Designing a nanobody against a Bradymonadales protein domain

The surface this nanobody covers is mostly beta strand, with a short helix and bits of loop at its margins. It belongs to a gamma-butyrobetaine hydroxylase-like N-terminal domain-containing protein from Bradymonadales. Every structure and outcome here is a computed prediction, and no binding has been measured.

The target sequence is: MGYVPHPTEIEYKSAQRALRMSFSDDHESVYPTRYLRGFCPCARCQGHTSGPHRFIEHEPAQAEVVDVRQVGNYAINIVFADGHDTGIYSFQRLRELCPCPRCMPTGLKDEYR

The starting nanobody is: QVQLQESGGGLVQAGGSLRVSCAASGRSVDFLSMAWFRQAPGKEREFLAAMSEGGIKFYGDSVRGRFTISRDYAKNSVDLQLDGLRPEDTAVYYCAADDGGFVRRARYEYYYWGQGTQVTVSS

In silico complex, binder last:
């Protein structure tokens, strides 16, 4: 079983439309909310395929964050302004998605912002 | 049933600090999602910070590194350290709580509320 650092702080930066997360290993991640909404892992967004998730475009206002809920000790649920609330983002998946220069040297694609 | 009591408000000069505390009775803070809000006269209550039952801290925009939420198990309280206070921080500060480990940013999602503690920041 692999170790996955857990979040210690979460901040919704509404003016930047970004969710900032600090993790127990001192890593900082800043996620554009359209990026999180577009890669929502739920079956309604991605279907039941085992293939890679695809980006689904949303308007920035649709992807604003209304609430963040802790799910067990392994994930969060994000509630978006368009009413979508079925995505469960594991802490492991959030680290895989981190767009910082260390985690994603090529940078986040402009279409995901 | 859960009861919440805020304390620690008062008058402070701009740039100063205060610590407000929310003591819970009737249930351990380990089983509550607890939050701080504030309300200035004529304005809606504003989310400041919250602590999930699992200890994840959430911060609102208006606190931008100035306020720190923490949990004190010995006092069964959730505290908010207010640093770098400005006159626009003048408000009644309210503690709120809900059952379970969920953190809720909207004021209408919380079931339990305290009476509030006044914080006044003079210029």
């Amino acid at each position: 079983m692999g170790y996955v650092p857990h979040p210690t702080e979460i901040e919704y930066k509404s003016a930047q439309r970004a969710l900032r997360m600090s993790f127990s290993d001192d890593h900082e991640s800043v996620y554009p909310t359209r990026y999180l909404r577009g890669f929502c892992p739920c079956a309604r967004c991605q279907g039941h395929t085992s293939g890679p998730h695809r980006f689904i475009e949303h308007e920035p206002a649709q992807a604003e964050v209304v609430d963040v809920r802790q799910v067990g000790n392994y994930a969060i649920n994000i509630v978006f302004a368009d009413g979508h609330d079925t995505g469960i983002y594991s802490f492991q998946r959030l680290r895989e998605l981190c767009p910082c220069p260390r985690c994603m040297p090529t940078g986040l694609k402009d279409e995901y912002r | 049933q859960v009861q919440l009591q805020e304390s620690g408000g008062g008058l402070v000069q701009a740039g100063g600090s205060l610590r407000v505390s929310c003591a819970a009775s009737g249930r351990s803070v380990d089983f509550l999602s607890m939050a701080w809000f504030r309300q200035a006269p004529g304005k809606e209550r504003e989310f400041l910070a919250a602590m999930s039952e699992g200890g994840i801290k959430f911060y609102g925009d208006s606190v931008r590194g100035r306020f720190t939420i923490s949990r004190d198990y010995a006092k069964n309280s959730v505290d908010l350290q207010l640093d770098g206070l400005r006159p626009e921080d003048t408000a009644v500060y309210y503690c709120a709580a809900d059952d379970g480990g969920f953190v809720r940013r909207a004021r209408y999602e919380y079931y339990y509320w305290g009476q509030g503690t006044q914080v006044t920041v003079s210029s």

Residues are numbered sequentially along each chain, not by an antibody scheme. At the start, the nanobody's CDR2 pairs its backbone with target Thr8 and Ile10, its framework residue Asp61 meets target Ser14, and its CDR3 reaches the target stretch from Asp67 to Gln70. Mutations are always in the nanobody, and each design is compared with the reference, the best design up to that point.

What happens with isoleucine 56 to glycine and arginine 104 to asparagine? The design comes out far behind in the prediction. Ile56 in CDR2 had rested against target Pro7, Ile10 and Gln70, while Arg104 in CDR3 sat near the like charge of target Arg69. Losing the hydrophobic side chain may cost more than easing that repulsion gains, but the new complex is too uncertain for its contacts to be read.

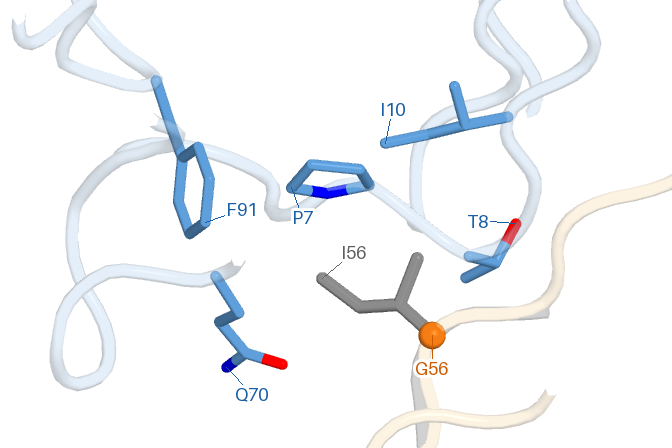
Isoleucine 56 to glycine, laid onto the earlier pose near target Pro7, Ile10 and Gln70, with the old side chain gray, the new residue orange and the target's residues blue. Only one of the repeated predictions is pictured each time, with dashes for its possible hydrogen bonds; a bond that most other predictions lack is treated as absent in the text.

How about lysine 57 to arginine with arginine 105 to phenylalanine? Predicted affinity rises sharply. Arg57 keeps the backbone hydrogen bonds to target Thr8 and Ile10 and forms a salt bridge with target Glu9, which the lysine only leaned on. Position 105 in CDR3 trades a backbone hydrogen bond to target Asp67 for one to Val66, and its new ring settles against target Tyr12, Val65 and Val68. An aromatic ring on a hydrophobic patch and a well-placed charge could both help. This design becomes the reference, and both mutations carry forward.

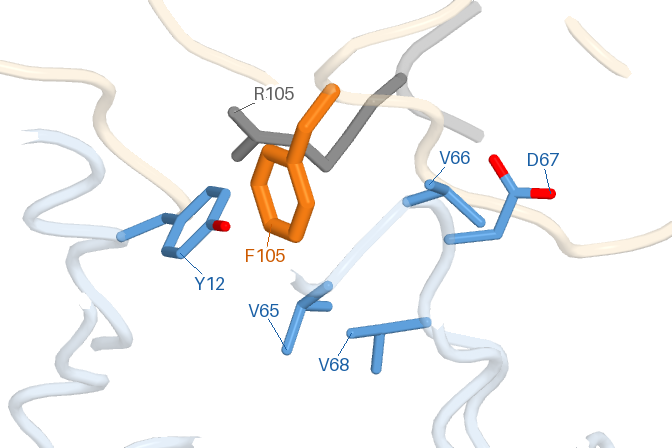
Arginine 105 to phenylalanine, with target Tyr12, Val65, Val66 and Val68.

What do serine 52 to asparagine and glycine 101 to asparagine do? The pair is predicted to destabilize the complex. Asn52 in CDR2 hydrogen bonds to target Gln70 as the serine did. Asn101 in CDR3 adds a backbone bond to Gln70, which the glycine only grazed, while nanobody Ile56 loses touch with it. These contacts don't clearly explain the drop.

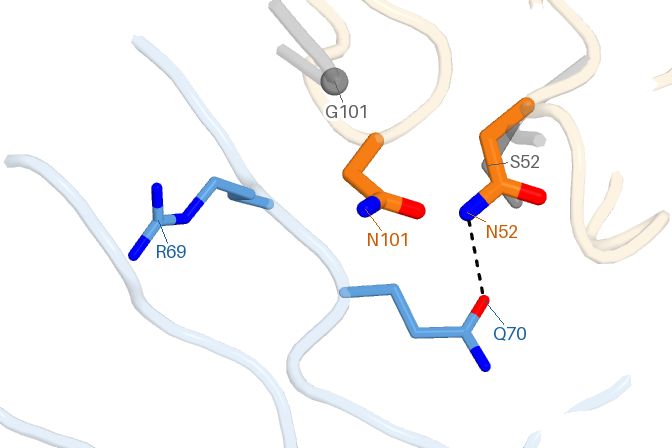
Serine 52 to asparagine and glycine 101 to asparagine, with target Arg69 and Gln70.

Where do phenylalanine 102 to threonine and arginine 104 to serine lead? Together they are predicted to be about neutral. Thr102 gives up the ring's packing on target Asp67 and Arg69, and Ser104 offers a hydrogen bond where the reference has a salt bridge to Asp67. The nanobody shifts, and its Val103 gains a backbone bond to target Gln70, which may compensate. The reference stays.

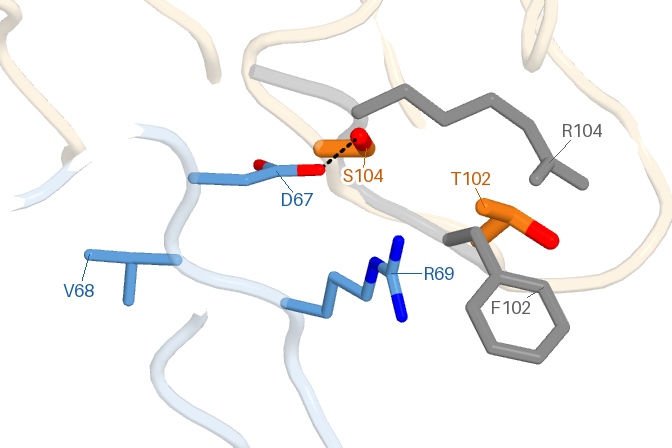
Phenylalanine 102 to threonine and arginine 104 to serine, with the old binder laid onto the new pose beside target Asp67, Val68 and Arg69.

What if arginine 57 to phenylalanine joins tyrosine 59 to phenylalanine? This is predicted to be highly damaging. Both CDR2 positions keep their backbone bonds, but Phe57 can only lie against target Glu9, with no salt bridge, and Phe59 loses the tyrosine's contact with target Glu11. Nonpolar rings are probably a poor match for this acidic face of the strand.

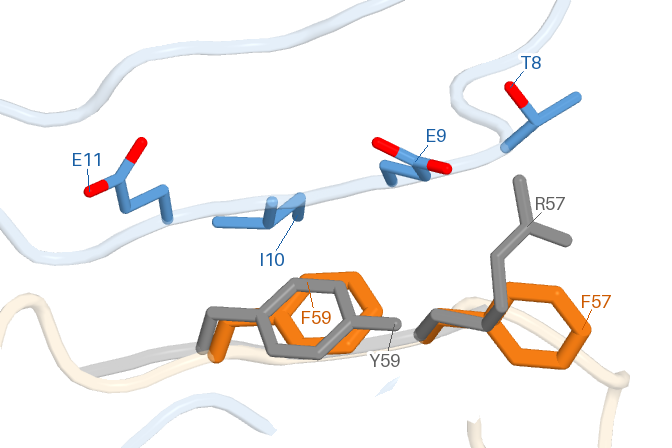
Arginine 57 to phenylalanine and tyrosine 59 to phenylalanine, with target Thr8, Glu9, Ile10 and Glu11.

How do phenylalanine 102 to glutamate and arginine 107 to isoleucine fare? Predicted affinity falls steeply. Glu102 finds no lasting partner where the ring covered target Asp67 and Arg69, and Ile107 in CDR3 only brushes target Val66, on which the arginine rested. Nanobody Val103 also loses its backbone bond to target Val68, suggesting a loosened loop.

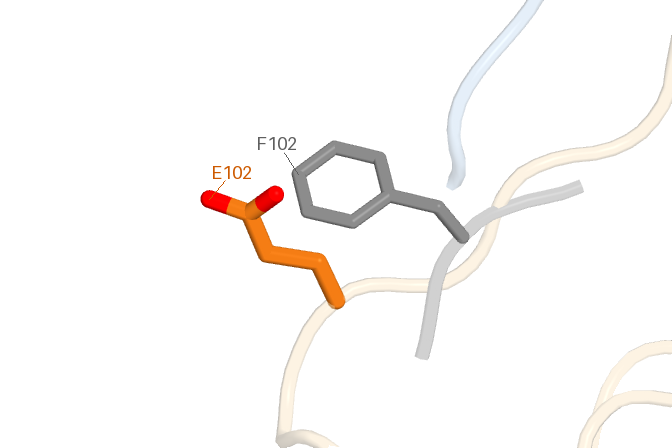
Phenylalanine 102 to glutamate, with the old binder laid onto the new pose and no target residue near enough to draw.

What comes of phenylalanine 102 to valine and valine 103 to tryptophan? They are predicted to be strongly deleterious. Val102 makes no consistent contact, and Trp103 presses on target Val68 instead of pairing with its backbone. Nanobody Phe105 loses its backbone bond to target Val66 too, so added bulk seems a poor exchange for strand pairing.

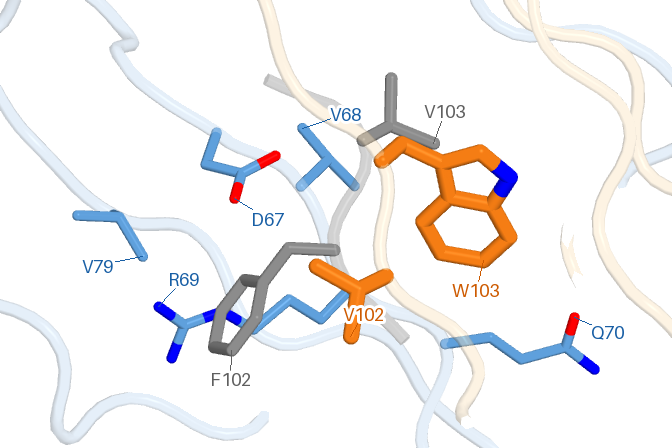
Phenylalanine 102 to valine and valine 103 to tryptophan, with target Asp67, Val68, Arg69 and Gln70.

And phenylalanine 102 to asparagine with arginine 107 to isoleucine? The prediction puts this design far behind. Asn102 leaves target Asp67 and Arg69, Ile107 scarcely reaches target Val66, and CDR3 loses its backbone bonds to Val66 and Val68. Since threonine at 102 was tolerated in another pairing, the missing ring may not be the whole cause. Ile107, shared with the glutamate design, is also a suspect.

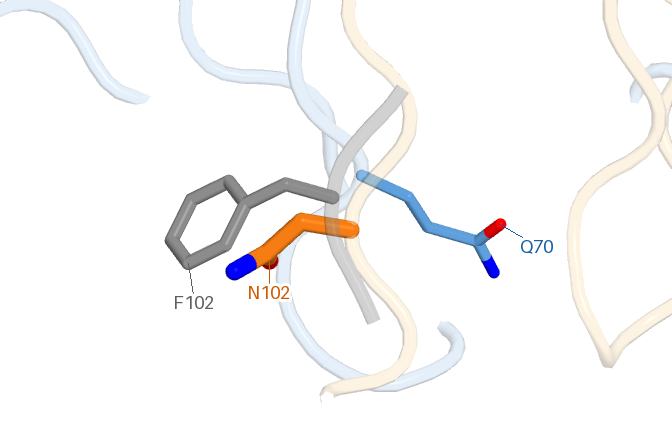
Phenylalanine 102 to asparagine, with the old binder laid onto the new pose near target Gln70.

What is the effect of arginine 57 to leucine and tyrosine 59 to histidine? They are predicted to destabilize the complex greatly. Leu57 touches target Glu9 but cannot form a salt bridge. His59 hydrogen bonds to Glu9, yet loses the contact with target Glu11 and the backbone bond to Tyr12. Nanobody Asp61 also gives up bonds to target Ser14 and Ala15, as though this end of the interface is peeling away.

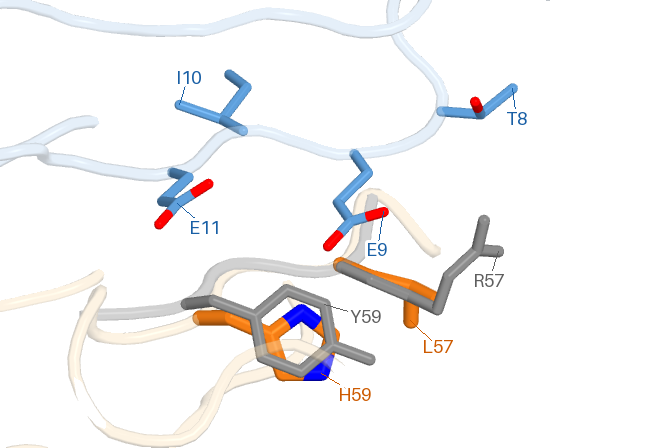
Arginine 57 to leucine and tyrosine 59 to histidine, with target Thr8, Glu9, Ile10 and Glu11.

What about phenylalanine 58 to methionine and tyrosine 59 to serine? Predicted affinity falls a long way. Met58 in CDR2 still reaches target Ile10 and Val68, as the ring did. Ser59 keeps the backbone pairing but no longer covers target Glu9 and Glu11. That lost surface is a plausible cause, though the flexible methionine may also fit less snugly.

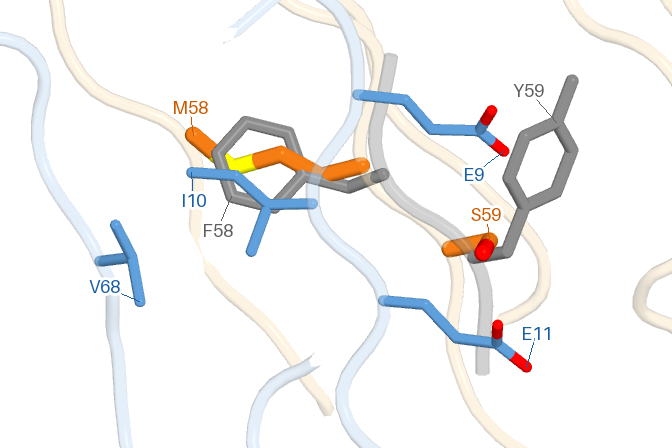
Phenylalanine 58 to methionine and tyrosine 59 to serine, with target Glu9, Ile10, Glu11 and Val68.

How does the complex respond to arginine 57 to tyrosine and arginine 107 to glutamine? The pair is predicted to be very damaging. Tyr57 lies against target Glu9 without the salt bridge, and Gln107 drops the contact with target Val66. The result fits a preference for arginine at 57, at 107 or at both.

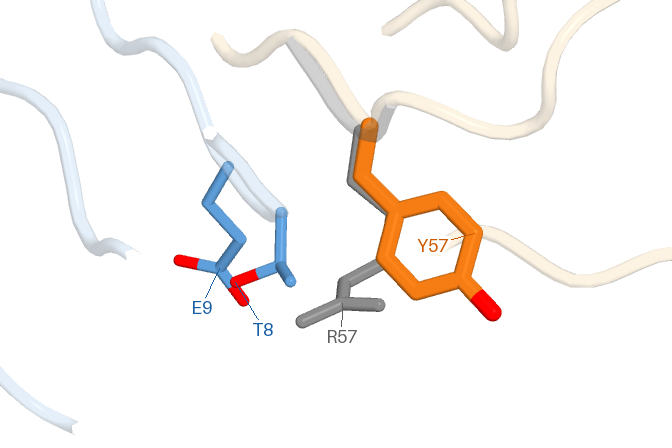
Arginine 57 to tyrosine, with target Thr8 and Glu9.

What follows from serine 52 to tryptophan and glycine 55 to tyrosine? This design comes out far behind in the prediction. Trp52 exchanges the hydrogen bond to target Gln70 for packing on Ile10, Arg69, Gln70 and Ile76. Tyr55 in CDR2 reaches target His6, where the glycine only skimmed Thr8 and Gln70. Meanwhile nanobody Ile56, Tyr59 and Asp61 each lose a contact, so the large rings may be pushing their neighbors out of place.

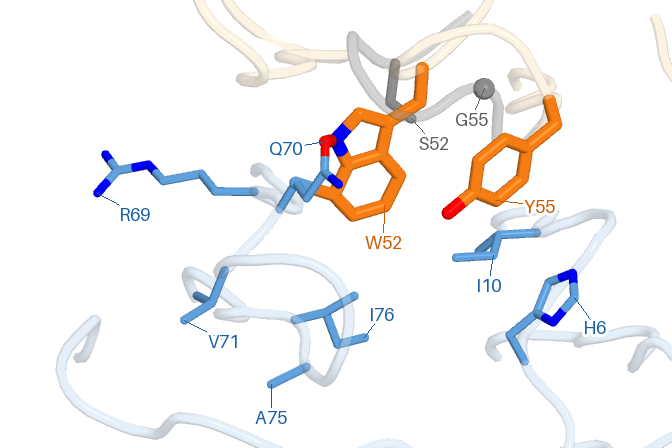
Serine 52 to tryptophan and glycine 55 to tyrosine, with target His6, Ile10, Arg69, Gln70 and Ile76.

What does serine 52 to asparagine do alongside glutamate 109 to arginine? The combination is predicted to be beneficial. Asn52 preserves the hydrogen bond to target Gln70, and nanobody Ile56 again loses its contact there. Glu109 in CDR3 had no steady partner, whereas Arg109 lies against target Asp67 and forms a salt bridge. The charge reversal is the likelier source of the gain, although it is never tested alone. Both mutations pass into the new reference.

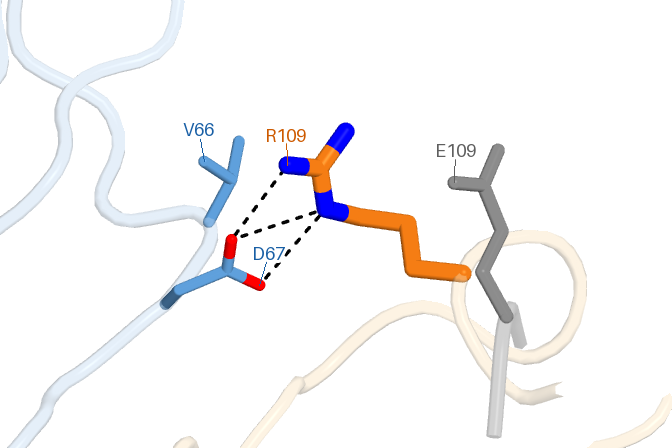
Glutamate 109 to arginine, with target Val66 and Asp67.

What happens with glycine 100 to valine and phenylalanine 105 to tryptophan? They are predicted to be severely deleterious. Val100 in CDR3 loses the glycine's faint contact with target Arg69. Trp105 still meets target Tyr12, Val66 and Val68, but loses Val65 and the backbone bond to Val66. The larger ring may overfill the patch, or the valine may restrict a loop that needs glycine's flexibility.

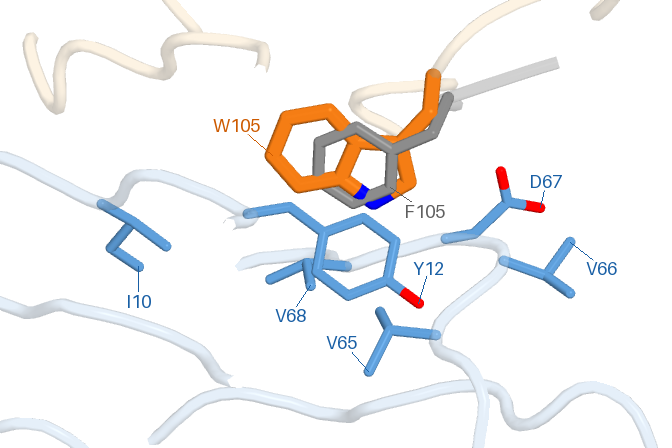
Phenylalanine 105 to tryptophan, with target Tyr12, Val65, Val66 and Val68.

How about tyrosine 59 to phenylalanine with phenylalanine 105 to asparagine? Predicted affinity falls sharply. Phe59 keeps the tyrosine's contacts and adds target Glu11, but the small, polar Asn105 leaves the hydrophobic patch. Nanobody Val103 loses its backbone bond to target Val68, and Arg104 its salt bridge to target Asp67. This suggests that Phe105 anchors the loop, though a cost from removing the tyrosine's hydroxyl can't be excluded.

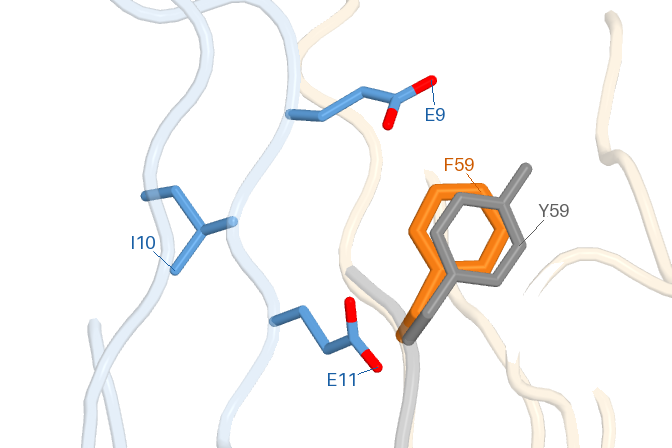
Tyrosine 59 to phenylalanine, with target Glu9, Ile10 and Glu11.

Where do isoleucine 56 to tyrosine and tyrosine 59 to arginine leave the design? It lands far behind in the prediction. Tyr56 keeps target Pro7 and gains Phe91 and a hydrogen bond to Gln70, but loses Ile10. Arg59 forms salt bridges with target Glu9 and Glu11, while approaching the like charge of target Arg20. That repulsion or the lost Ile10 packing may outweigh the new bonds.

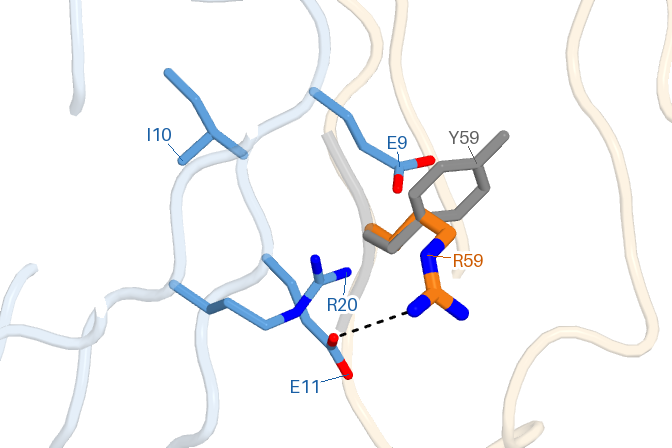
Tyrosine 59 to arginine, with target Glu9, Ile10, Glu11 and Arg20.

The best design overall carries serine 52 to asparagine, lysine 57 to arginine, arginine 105 to phenylalanine and glutamate 109 to arginine. It comes out far ahead of the start in the prediction, with a confidently modelled interface.

Its sequence is: QVQLQESGGGLVQAGGSLRVSCAASGRSVDFLSMAWFRQAPGKEREFLAAMNEGGIRFYGDSVRGRFTISRDYAKNSVDLQLDGLRPEDTAVYYCAADDGGFVRFARYRYYYWGQGTQVTVSS

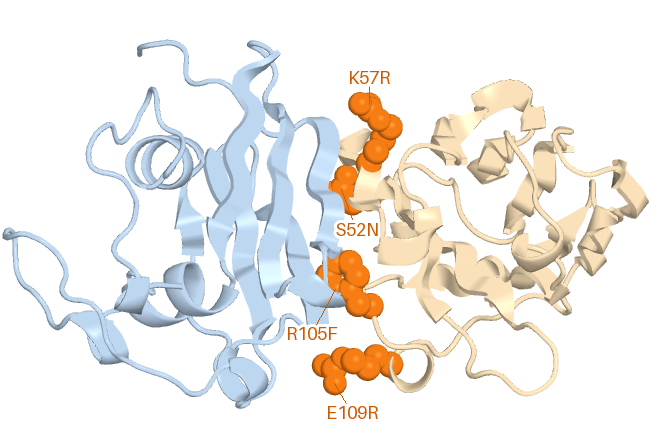
The whole final complex, with the target pale blue, the nanobody pale orange and the side chains that differ from the start as orange spheres.

The predictions favor a binder that pairs its backbone with both target strands: positions 57 and 59 with target Thr8, Ile10 and Tyr12, and positions 103 and 105 with target Val68 and Val66. Hydrophobic side chains suit the nonpolar surface, with Ile56 and Phe58 on target Ile10 and Phe105 on the patch around target Tyr12. Arginines suit the acids, at 57 for target Glu9 and at 109, supported by 104, for target Asp67. A small polar residue at 52 serves target Gln70, and Asp61 holds the helix at target Ser14.

Because the mutations come in pairs, these preferences are inferences. The predictions argue against replacing Arg57, Tyr59 or Arg107, putting a larger or a small polar residue at 105, and adding bulky rings at 52, 55, 56 or 103, especially where new contacts come at the expense of backbone pairing.